A tyrosine one position from the end of the chain marks this site on a methyltransferase domain-containing protein from Paramecium. Around it lie a tryptophan, a methionine-bearing helix and an acidic loop. The structures and binding effects described here are computational predictions, with no experimental measurement behind them.

Target sequence: MNQFQSIREGYEQIGHEQYYQEYGSNYKNPHEDKIKQALLMGLAKWKPKLIKVLDLACGSGEITLILKSLGVKNIVAIDPYTMEAFKKRTGEECLPISFEQIADGQIGDHEYSLIICSYAMHLADDSLLPGLCMQLAMISKHMIILSPHKRPVIKWGWNQVDEIIKDKTHARFYTSTYL

Starting binder sequence: MEYDELLEKMEEELKGMDLEELRKARRELIKFAAPFESKPKSSEDEEERKFLRSLARLILKAIREKKQ

Modelled complex:
């Protein structure tokens, strides 16, 4: 069973209706502000290379837009459910690839300097995490996970270097054990 | 066979693989290696973990070379 899809179903039911009714294409919601602040603090502190960045579980494109505002030119975005919203908000295309497909090896062999995953991985089923994390560790030197809690605990393929907590948003920085 | 000797043998085998074979080897290595990343530390498990990480790096190097 696809555990990432189960998590996304909950968000889609509540998020789709409320998001499109209240916020429209360009309206900013309060959660995006604290996510942006935590990410910018982490990028300023850790200074990872931004040569090629993966926006994993990109949603409607909040992280991609932040990266574009910083001048990052080489961004790949992945989300299995939000392609239309992503295109509308960012003007870009995202790849429709799920966490389950990544864990099965369907992410390819491109190498990234940084993966950013915002408010998605903490919802993944624990059984999915080993395969997912190992696959990601083979394609990127660094990863940032943004989460409202201490979960997920990443034990496979990654060493946690640091954590920043800003307004209950956790930003955790990892280095691959493989690259 | 010692891990160093086995890595040398595997490196020779990897040189003979095309990109599709190397990608398969990476997928198989990940499936095999994942349990060792979560096991309690022991000297035996740590040596196996080091071996699997070294093999993974050889596979990644081979993939990079085939893509050039």
């Amino acid at each position: 069973m696809n555990q990432f899809q189960s998590i996304r179903e909950g968000y889609e039911q509540i998020g789709h209706e409320q998001y499109y009714q209240e916020y429209g294409s360009n309206y900013k919601n309060p959660h995006e502000d604290k996510i942006k602040q935590a990410l910018l603090m982490g990028l300023a502190k850790w200074k990872p290379k931004l040569i090629k960045v993966l926006d994993l579980a990109c949603g409607s494109g909040e992280i991609t837009l932040i990266l574009k505002s910083l001048g990052v030119k080489n961004i790949v975005a992945i989300d299995p459910y939000t392609m239309e919203a992503f295109k509308k908000r960012t003007g870009e295309e995202c790849l429709p690839i799920s966490f389950e497909q990544i864990a099965d090896g369907q992410i390819g062999d491109h190498e990234y300097s940084l993966i950013i995953c915002s408010y998605a991985m903490h919802l993944a089923d624990d059984s999915l995490l080993p395969g997912l994390c190992m696959q990601l560790a083979m394609i990127s030197k660094h990863m940032i996970i943004l989460s409202p809690h201490k979960r997920p605990v990443i034990k496979w393929g990654w060493n946690q270097v640091d954590e920043i907590i800003k307004d209950k948003t956790h930003a955790r920085f990892y280095t691959s054990t493989y690259l | 066979m010692e891990y160093d000797e086995l890595l040398e043998k595997m490196e020779e085998e990897l040189k003979g693989m095309d990109l599709e074979e190397l990608r398969k080897a990476r997928r198989e290595l990940i499936k095999f290696a994942a349990p060792f990343e979560s096991k309690p530390k022991s000297s035996e498990d740590e040596e196996e973990r080091k071996f699997l990480r070294s093999l993974a790096r050889l596979i990644l190097k081979a993939i990079r070379e085939k893509k050039q």

The 68-residue minibinder meets the target with its second and third helices. Binder Ile30 rests on the target's methionine-bearing helix, Glu37 reaches target Trp156 and Tyr178, and Arg23, Arg64 and Lys67 pair with target Asp109 and Glu111. Each candidate is compared with the parent, the best design up to that point.

In terms of binding the target, R23E/R26K/A34Y/K67Q presumably makes the binder far inferior to the parent. In the parent, binder Arg23 and Lys67 form salt bridges with target Asp109, Arg26 hydrogen-bonds to the Gly108 backbone, and Ala34 only grazes Pro130, Met134 and Trp156. The candidate cannot be placed reliably on the target. Charge repulsion at Asp109 or crowding by the new tyrosine could contribute, but neither is tested alone.

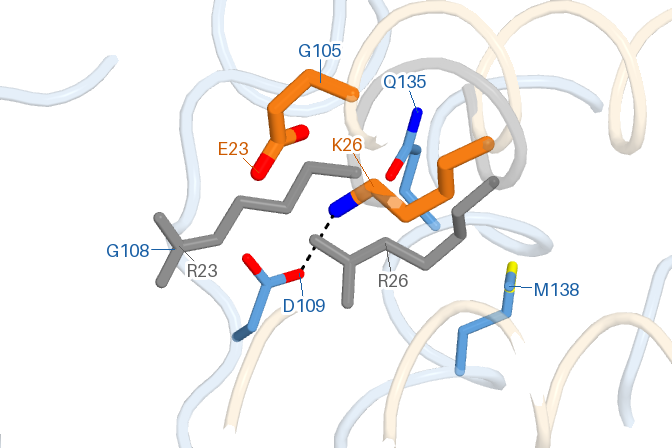
R26K and R23E near target Gly108 and Asp109, with old side chains in gray, new ones in orange and target residues in blue. Dashes in these pictures mark polar contacts in a single prediction; the text goes by what most predictions agree on, which may be fewer bonds.

When K67R is introduced into the parent, predicted binding is left essentially unchanged. Arginine keeps the lysine's salt bridge from helix 3 to target Asp109 and adds a hydrogen bond to its backbone, while binder Ile63 loses touch with that residue. Either cation appears to serve, and the parent keeps Lys67.

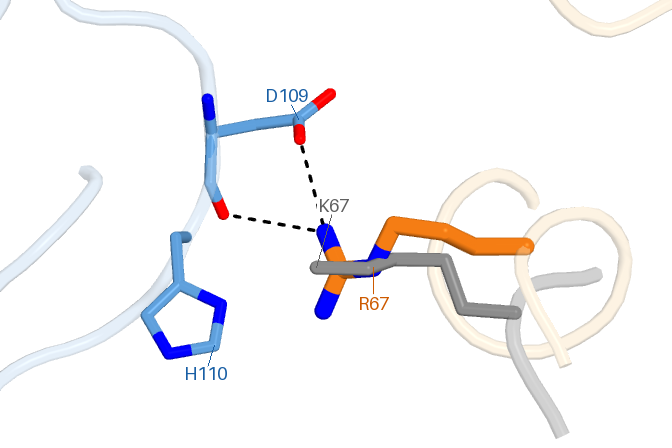
K67R beside target Asp109 and His110.

Modelled binding with I30A improves. Alanine, in the middle of helix 2, touches the same target residues as isoleucine: Met134, Gln135 and Met138. Binder Arg27 gains contact with target Asp104 and a backbone hydrogen bond with Gln135, and Arg23 settles against Asp109, although Ile63 leaves it. The smaller side chain may let the two helices fit more closely. This candidate becomes the parent.

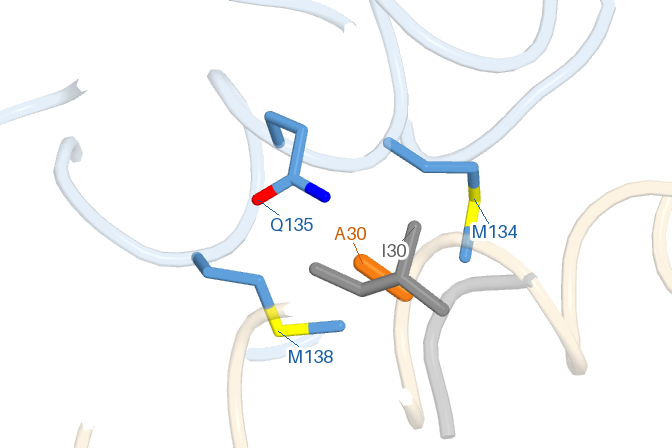
I30A facing target Met134, Gln135 and Met138.

The predicted effect of E37T on binding is unfavorable. Binder Glu37 lies against target Met134 and Trp156 and hydrogen-bonds to Tyr178, whereas threonine touches only Lys155. Binder Arg57 also loses its hydrogen bond to the target Thr177 backbone. Threonine is probably too short to reach the tyrosine, and new contacts made by binder Leu29, Ala33 and Ser38 do not seem to compensate.

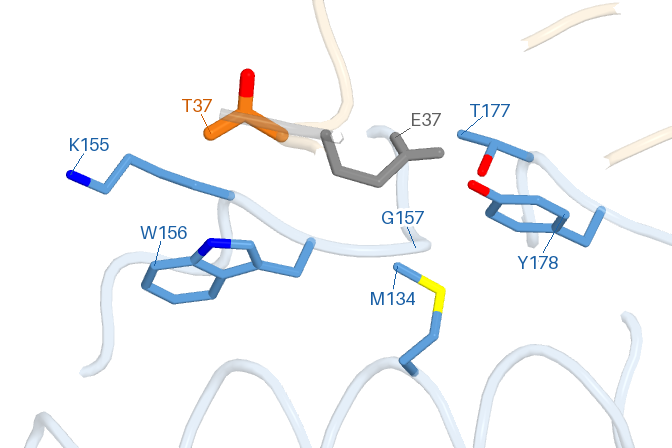
E37T among target Met134, Lys155, Trp156 and Tyr178.

For the A34E variant, binding to the target probably persists unchanged. Glutamate keeps the alanine's contact with target Pro130 and extends to Met134, but finds no charged partner. Binder Arg26, Leu29 and Ala33 gain contacts, while Leu60 loses target Met138. This helix 2 position seems to tolerate a flexible side chain without profiting from it, and Ala34 stays.

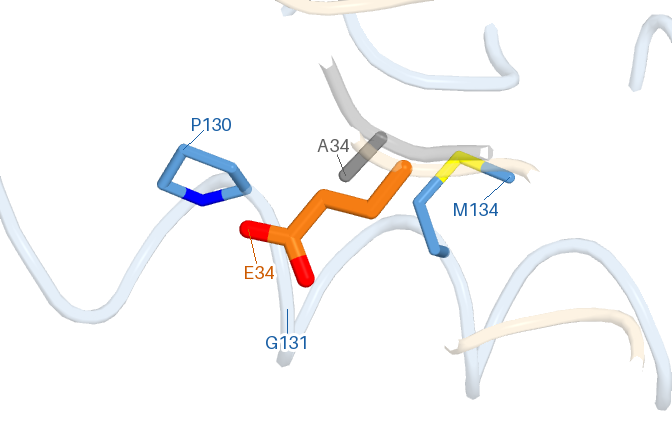
A34E next to target Pro130, Gly131 and Met134.

R23L is predicted to make the binder superior to the parent. Leucine, early in helix 2, still lies against target Asp109 but gives up the arginine's salt bridge. The contacts do not explain the gain. One possibility is that an exposed ion pair adds little while binder Lys67 already pairs with the same aspartate. Leu23 is carried forward.

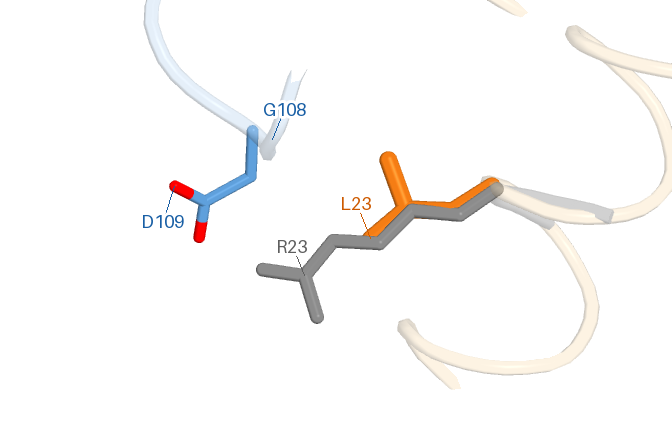
R23L beside target Gly108 and Asp109.

When E37Q/S38A/R64A/K67R is introduced into the parent, computed binding is weakened. Binder Gln37 stays on target Met134 and Trp156 but trades the Tyr178 hydrogen bond for a backbone one with Trp156. Residue 38 moves from Trp156 to Pro130. Ala64 loses the salt bridge to target Glu111, which binder Arg67 and Arg26 take up as they give up the Asp109 salt bridge and Gly108 hydrogen bond, respectively. No single mutation can be assigned the loss.

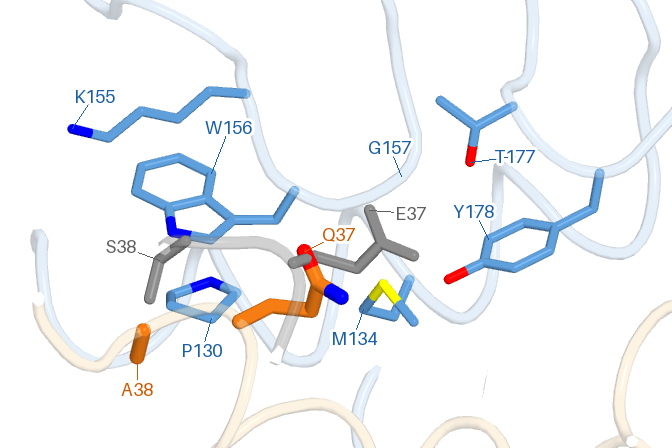
E37Q and S38A near target Pro130, Met134, Trp156 and Tyr178.

Predicted binding with R27S/A30M/A33T/R64N worsens. Binder Ser27 loses the arginine's contact with target Asp104, Thr33 presses on Met134 where alanine only brushed it, and Asn64 no longer engages Glu111. Met30 adds bulk without reaching new partners. The links from binder Glu37 to target Tyr178, Ala56 to Met138 and Lys67 to Asp109 are also lost or reduced. Crowding at position 30 would fit the I30A result, but is not isolated here.

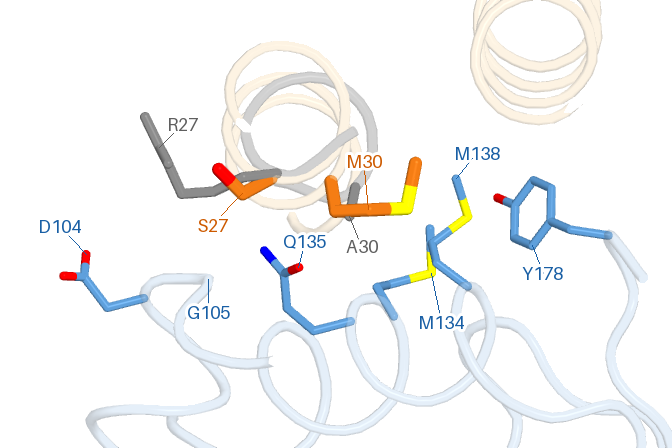
A30M and R27S facing target Asp104, Gly105, Met134, Gln135 and Met138.

The computed effect of K67S on binding is unfavorable. The parent's lysine holds target Asp109 through a salt bridge, a backbone hydrogen bond and close packing, whereas serine makes no lasting contact. Since arginine was tolerated, the end of helix 3 appears to need a long, positively charged side chain.

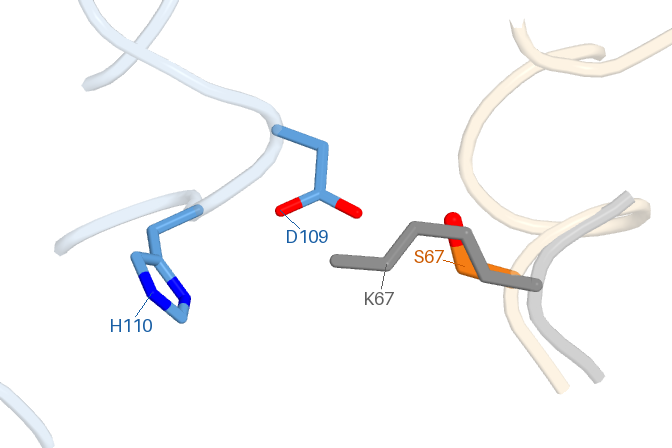
K67S near target Asp109 and His110.

For the E28D/R49I/R53Q/L60A variant, binding to the target probably improves. Binder residue 28 stays clear of the target, Ile49 now skims Tyr178, and Gln53 keeps the arginine's contacts with Thr177 and Tyr178. Ala60 gives up the leucine's packing against Met138 and Leu179. Binder Ala33 and Arg57 gain contact with target Tyr178, and Arg26 with Ile139. Less bulk on helix 3 may allow a better fit around the target's C-terminus, though the credit belongs to the group. All four mutations enter the parent.

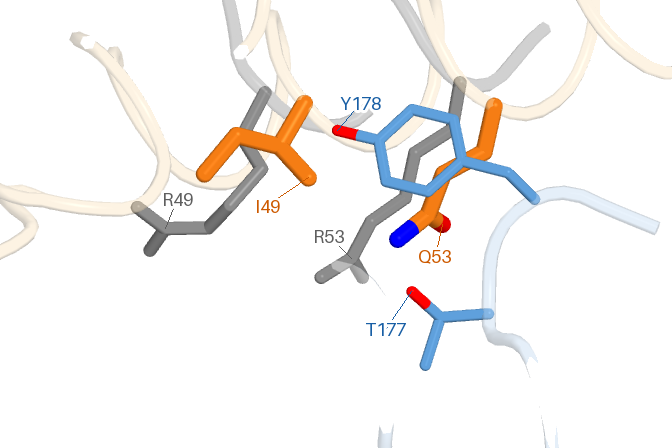
R53Q and R49I beside target Thr177 and Tyr178.

E37K presumably leaves the binder far inferior to the parent in binding the target. Glutamate's contacts with target Met134, Trp156 and Tyr178 vanish, and the binder shifts, with the lysine forming a salt bridge to Asp104 and a backbone hydrogen bond with Ser127. Binder Ala30 leaves Met134. Together with the threonine result, this suggests that the length and hydrogen-bond-accepting carboxylate of Glu37 help hold helix 2 in position.

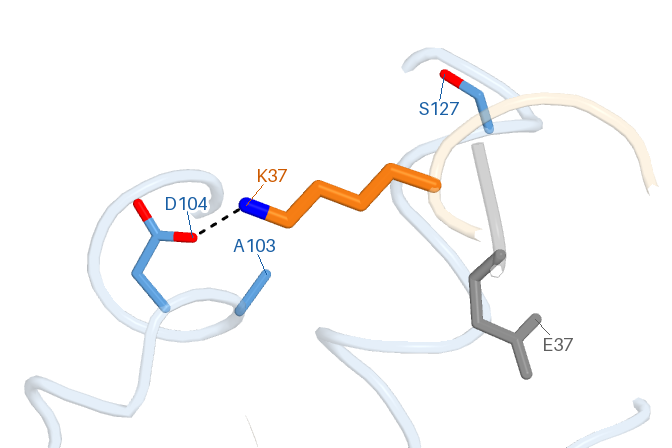
E37K with target Ala103, Asp104 and Ser127, the old binder laid onto the new pose.

When Q53F is introduced into the parent, predicted binding is greatly weakened. Phenylalanine touches target Thr177 and Tyr178 just as glutamine does. Binder Arg57, one turn along helix 3, loses its hydrogen bond to the Leu179 backbone, and Arg26 loses contact with Ile107. A rigid ring may suit the partly polar chain end poorly, but these changes hardly explain so large a drop.

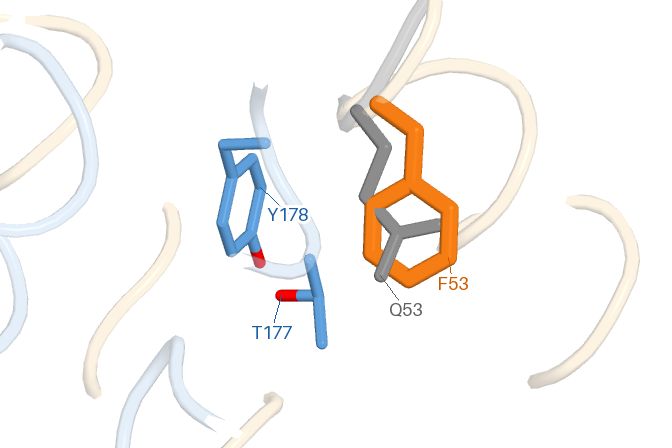
Q53F against target Thr177 and Tyr178.

Modelled binding with E13A holds. Residue 13 sits on helix 1 and makes no sustained target contact as either glutamate or alanine. A hydrogen bond appears between binder Gln53 and target Thr177 without evident benefit, and the parent is retained.

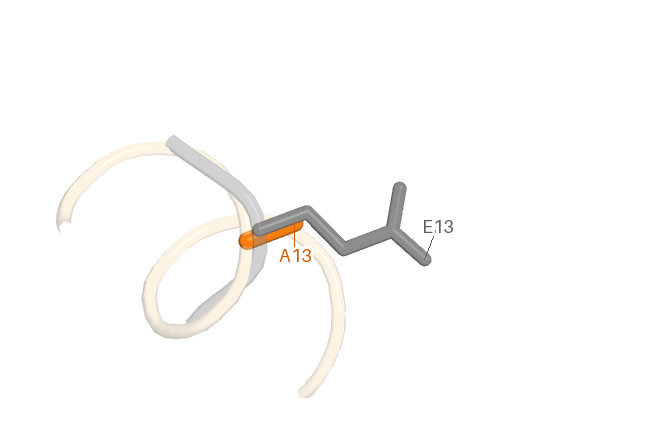
E13A, with no target residue close enough to be drawn.

The expected effect of A56S on binding is negligible. Serine preserves the alanine's contacts from helix 3 to target Met138 and Tyr178 and adds a hydrogen bond to the Tyr178 backbone. That bond may only repay the cost of removing water from the hydroxyl, and Ala56 remains.

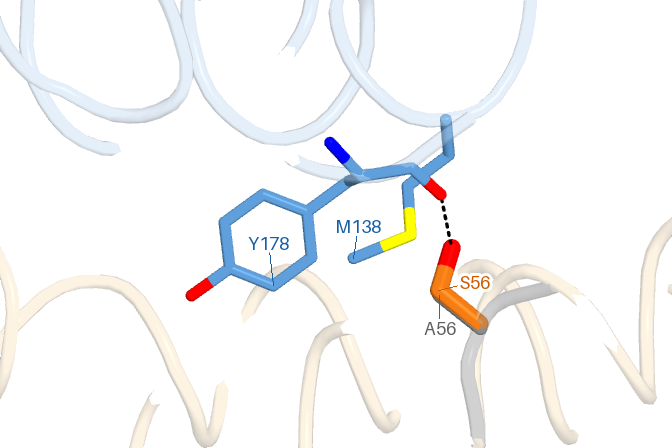
A56S between target Met138 and Tyr178.

For the A34F variant, binding to the target probably deteriorates. Phenylalanine adds target Trp156 to the alanine's contacts with Pro130 and Met134. Despite some gains elsewhere, binder Lys31 loses its hydrogen bond to the target Asp104 backbone, Ala56 leaves Met138 and Arg26 leaves Ile107. Because flexible glutamate was tolerated here, the rigid ring may be what disturbs the fit.

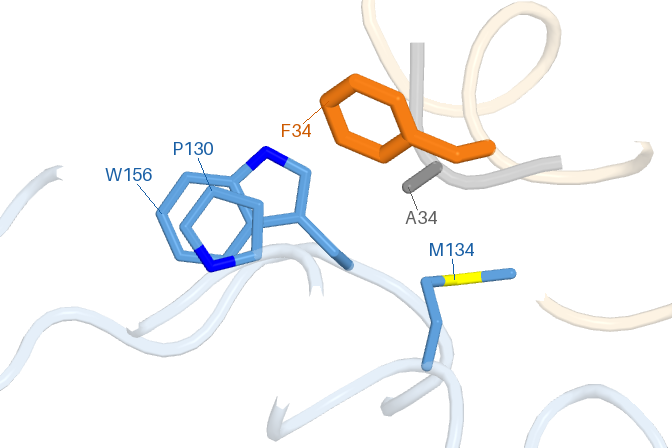
A34F beside target Pro130, Met134 and Trp156.

The best design overall is R23L/E28D/I30A/R49I/R53Q/L60A. It is predicted to bind far better than the starting binder, with a confidently modelled interface.

Final binder sequence: MEYDELLEKMEEELKGMDLEELLKARRDLAKFAAPFESKPKSSEDEEEIKFLQSLARLIAKAIREKKQ

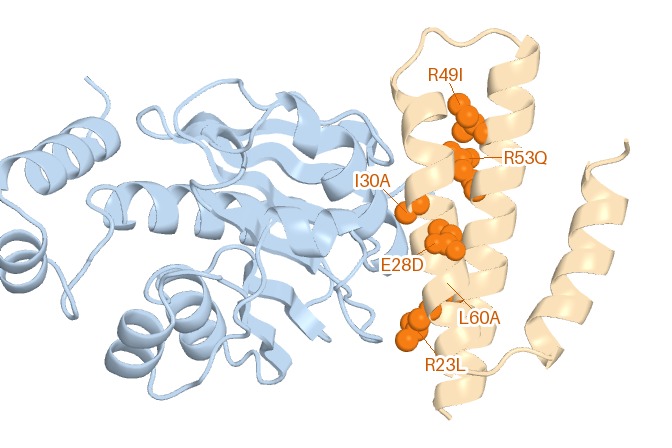
The final complex, with the target in pale blue, the binder in pale orange and side chains that differ from the start as orange spheres.

Against this target, the predictions favor small side chains facing Met134, Gln135 and Met138, with polar anchors on either side. Binder position 30 does best with alanine, and alanine suffices at 34 and 56. Position 37 favors glutamate, lying against target Trp156 and hydrogen-bonding to Tyr178. Position 67 favors lysine or arginine for target Asp109, while position 23 does better with leucine than arginine. Binder Arg26, Arg57 and Arg64 engage the target's Gly108 backbone, C-terminal backbone and Glu111, respectively, although none is tested alone. Glutamine at 53 and alanine at 60 are supported as part of a group. The predictions disfavor an aromatic ring at 34 or 53, a short or positive side chain at 37, and a short, neutral one at 67.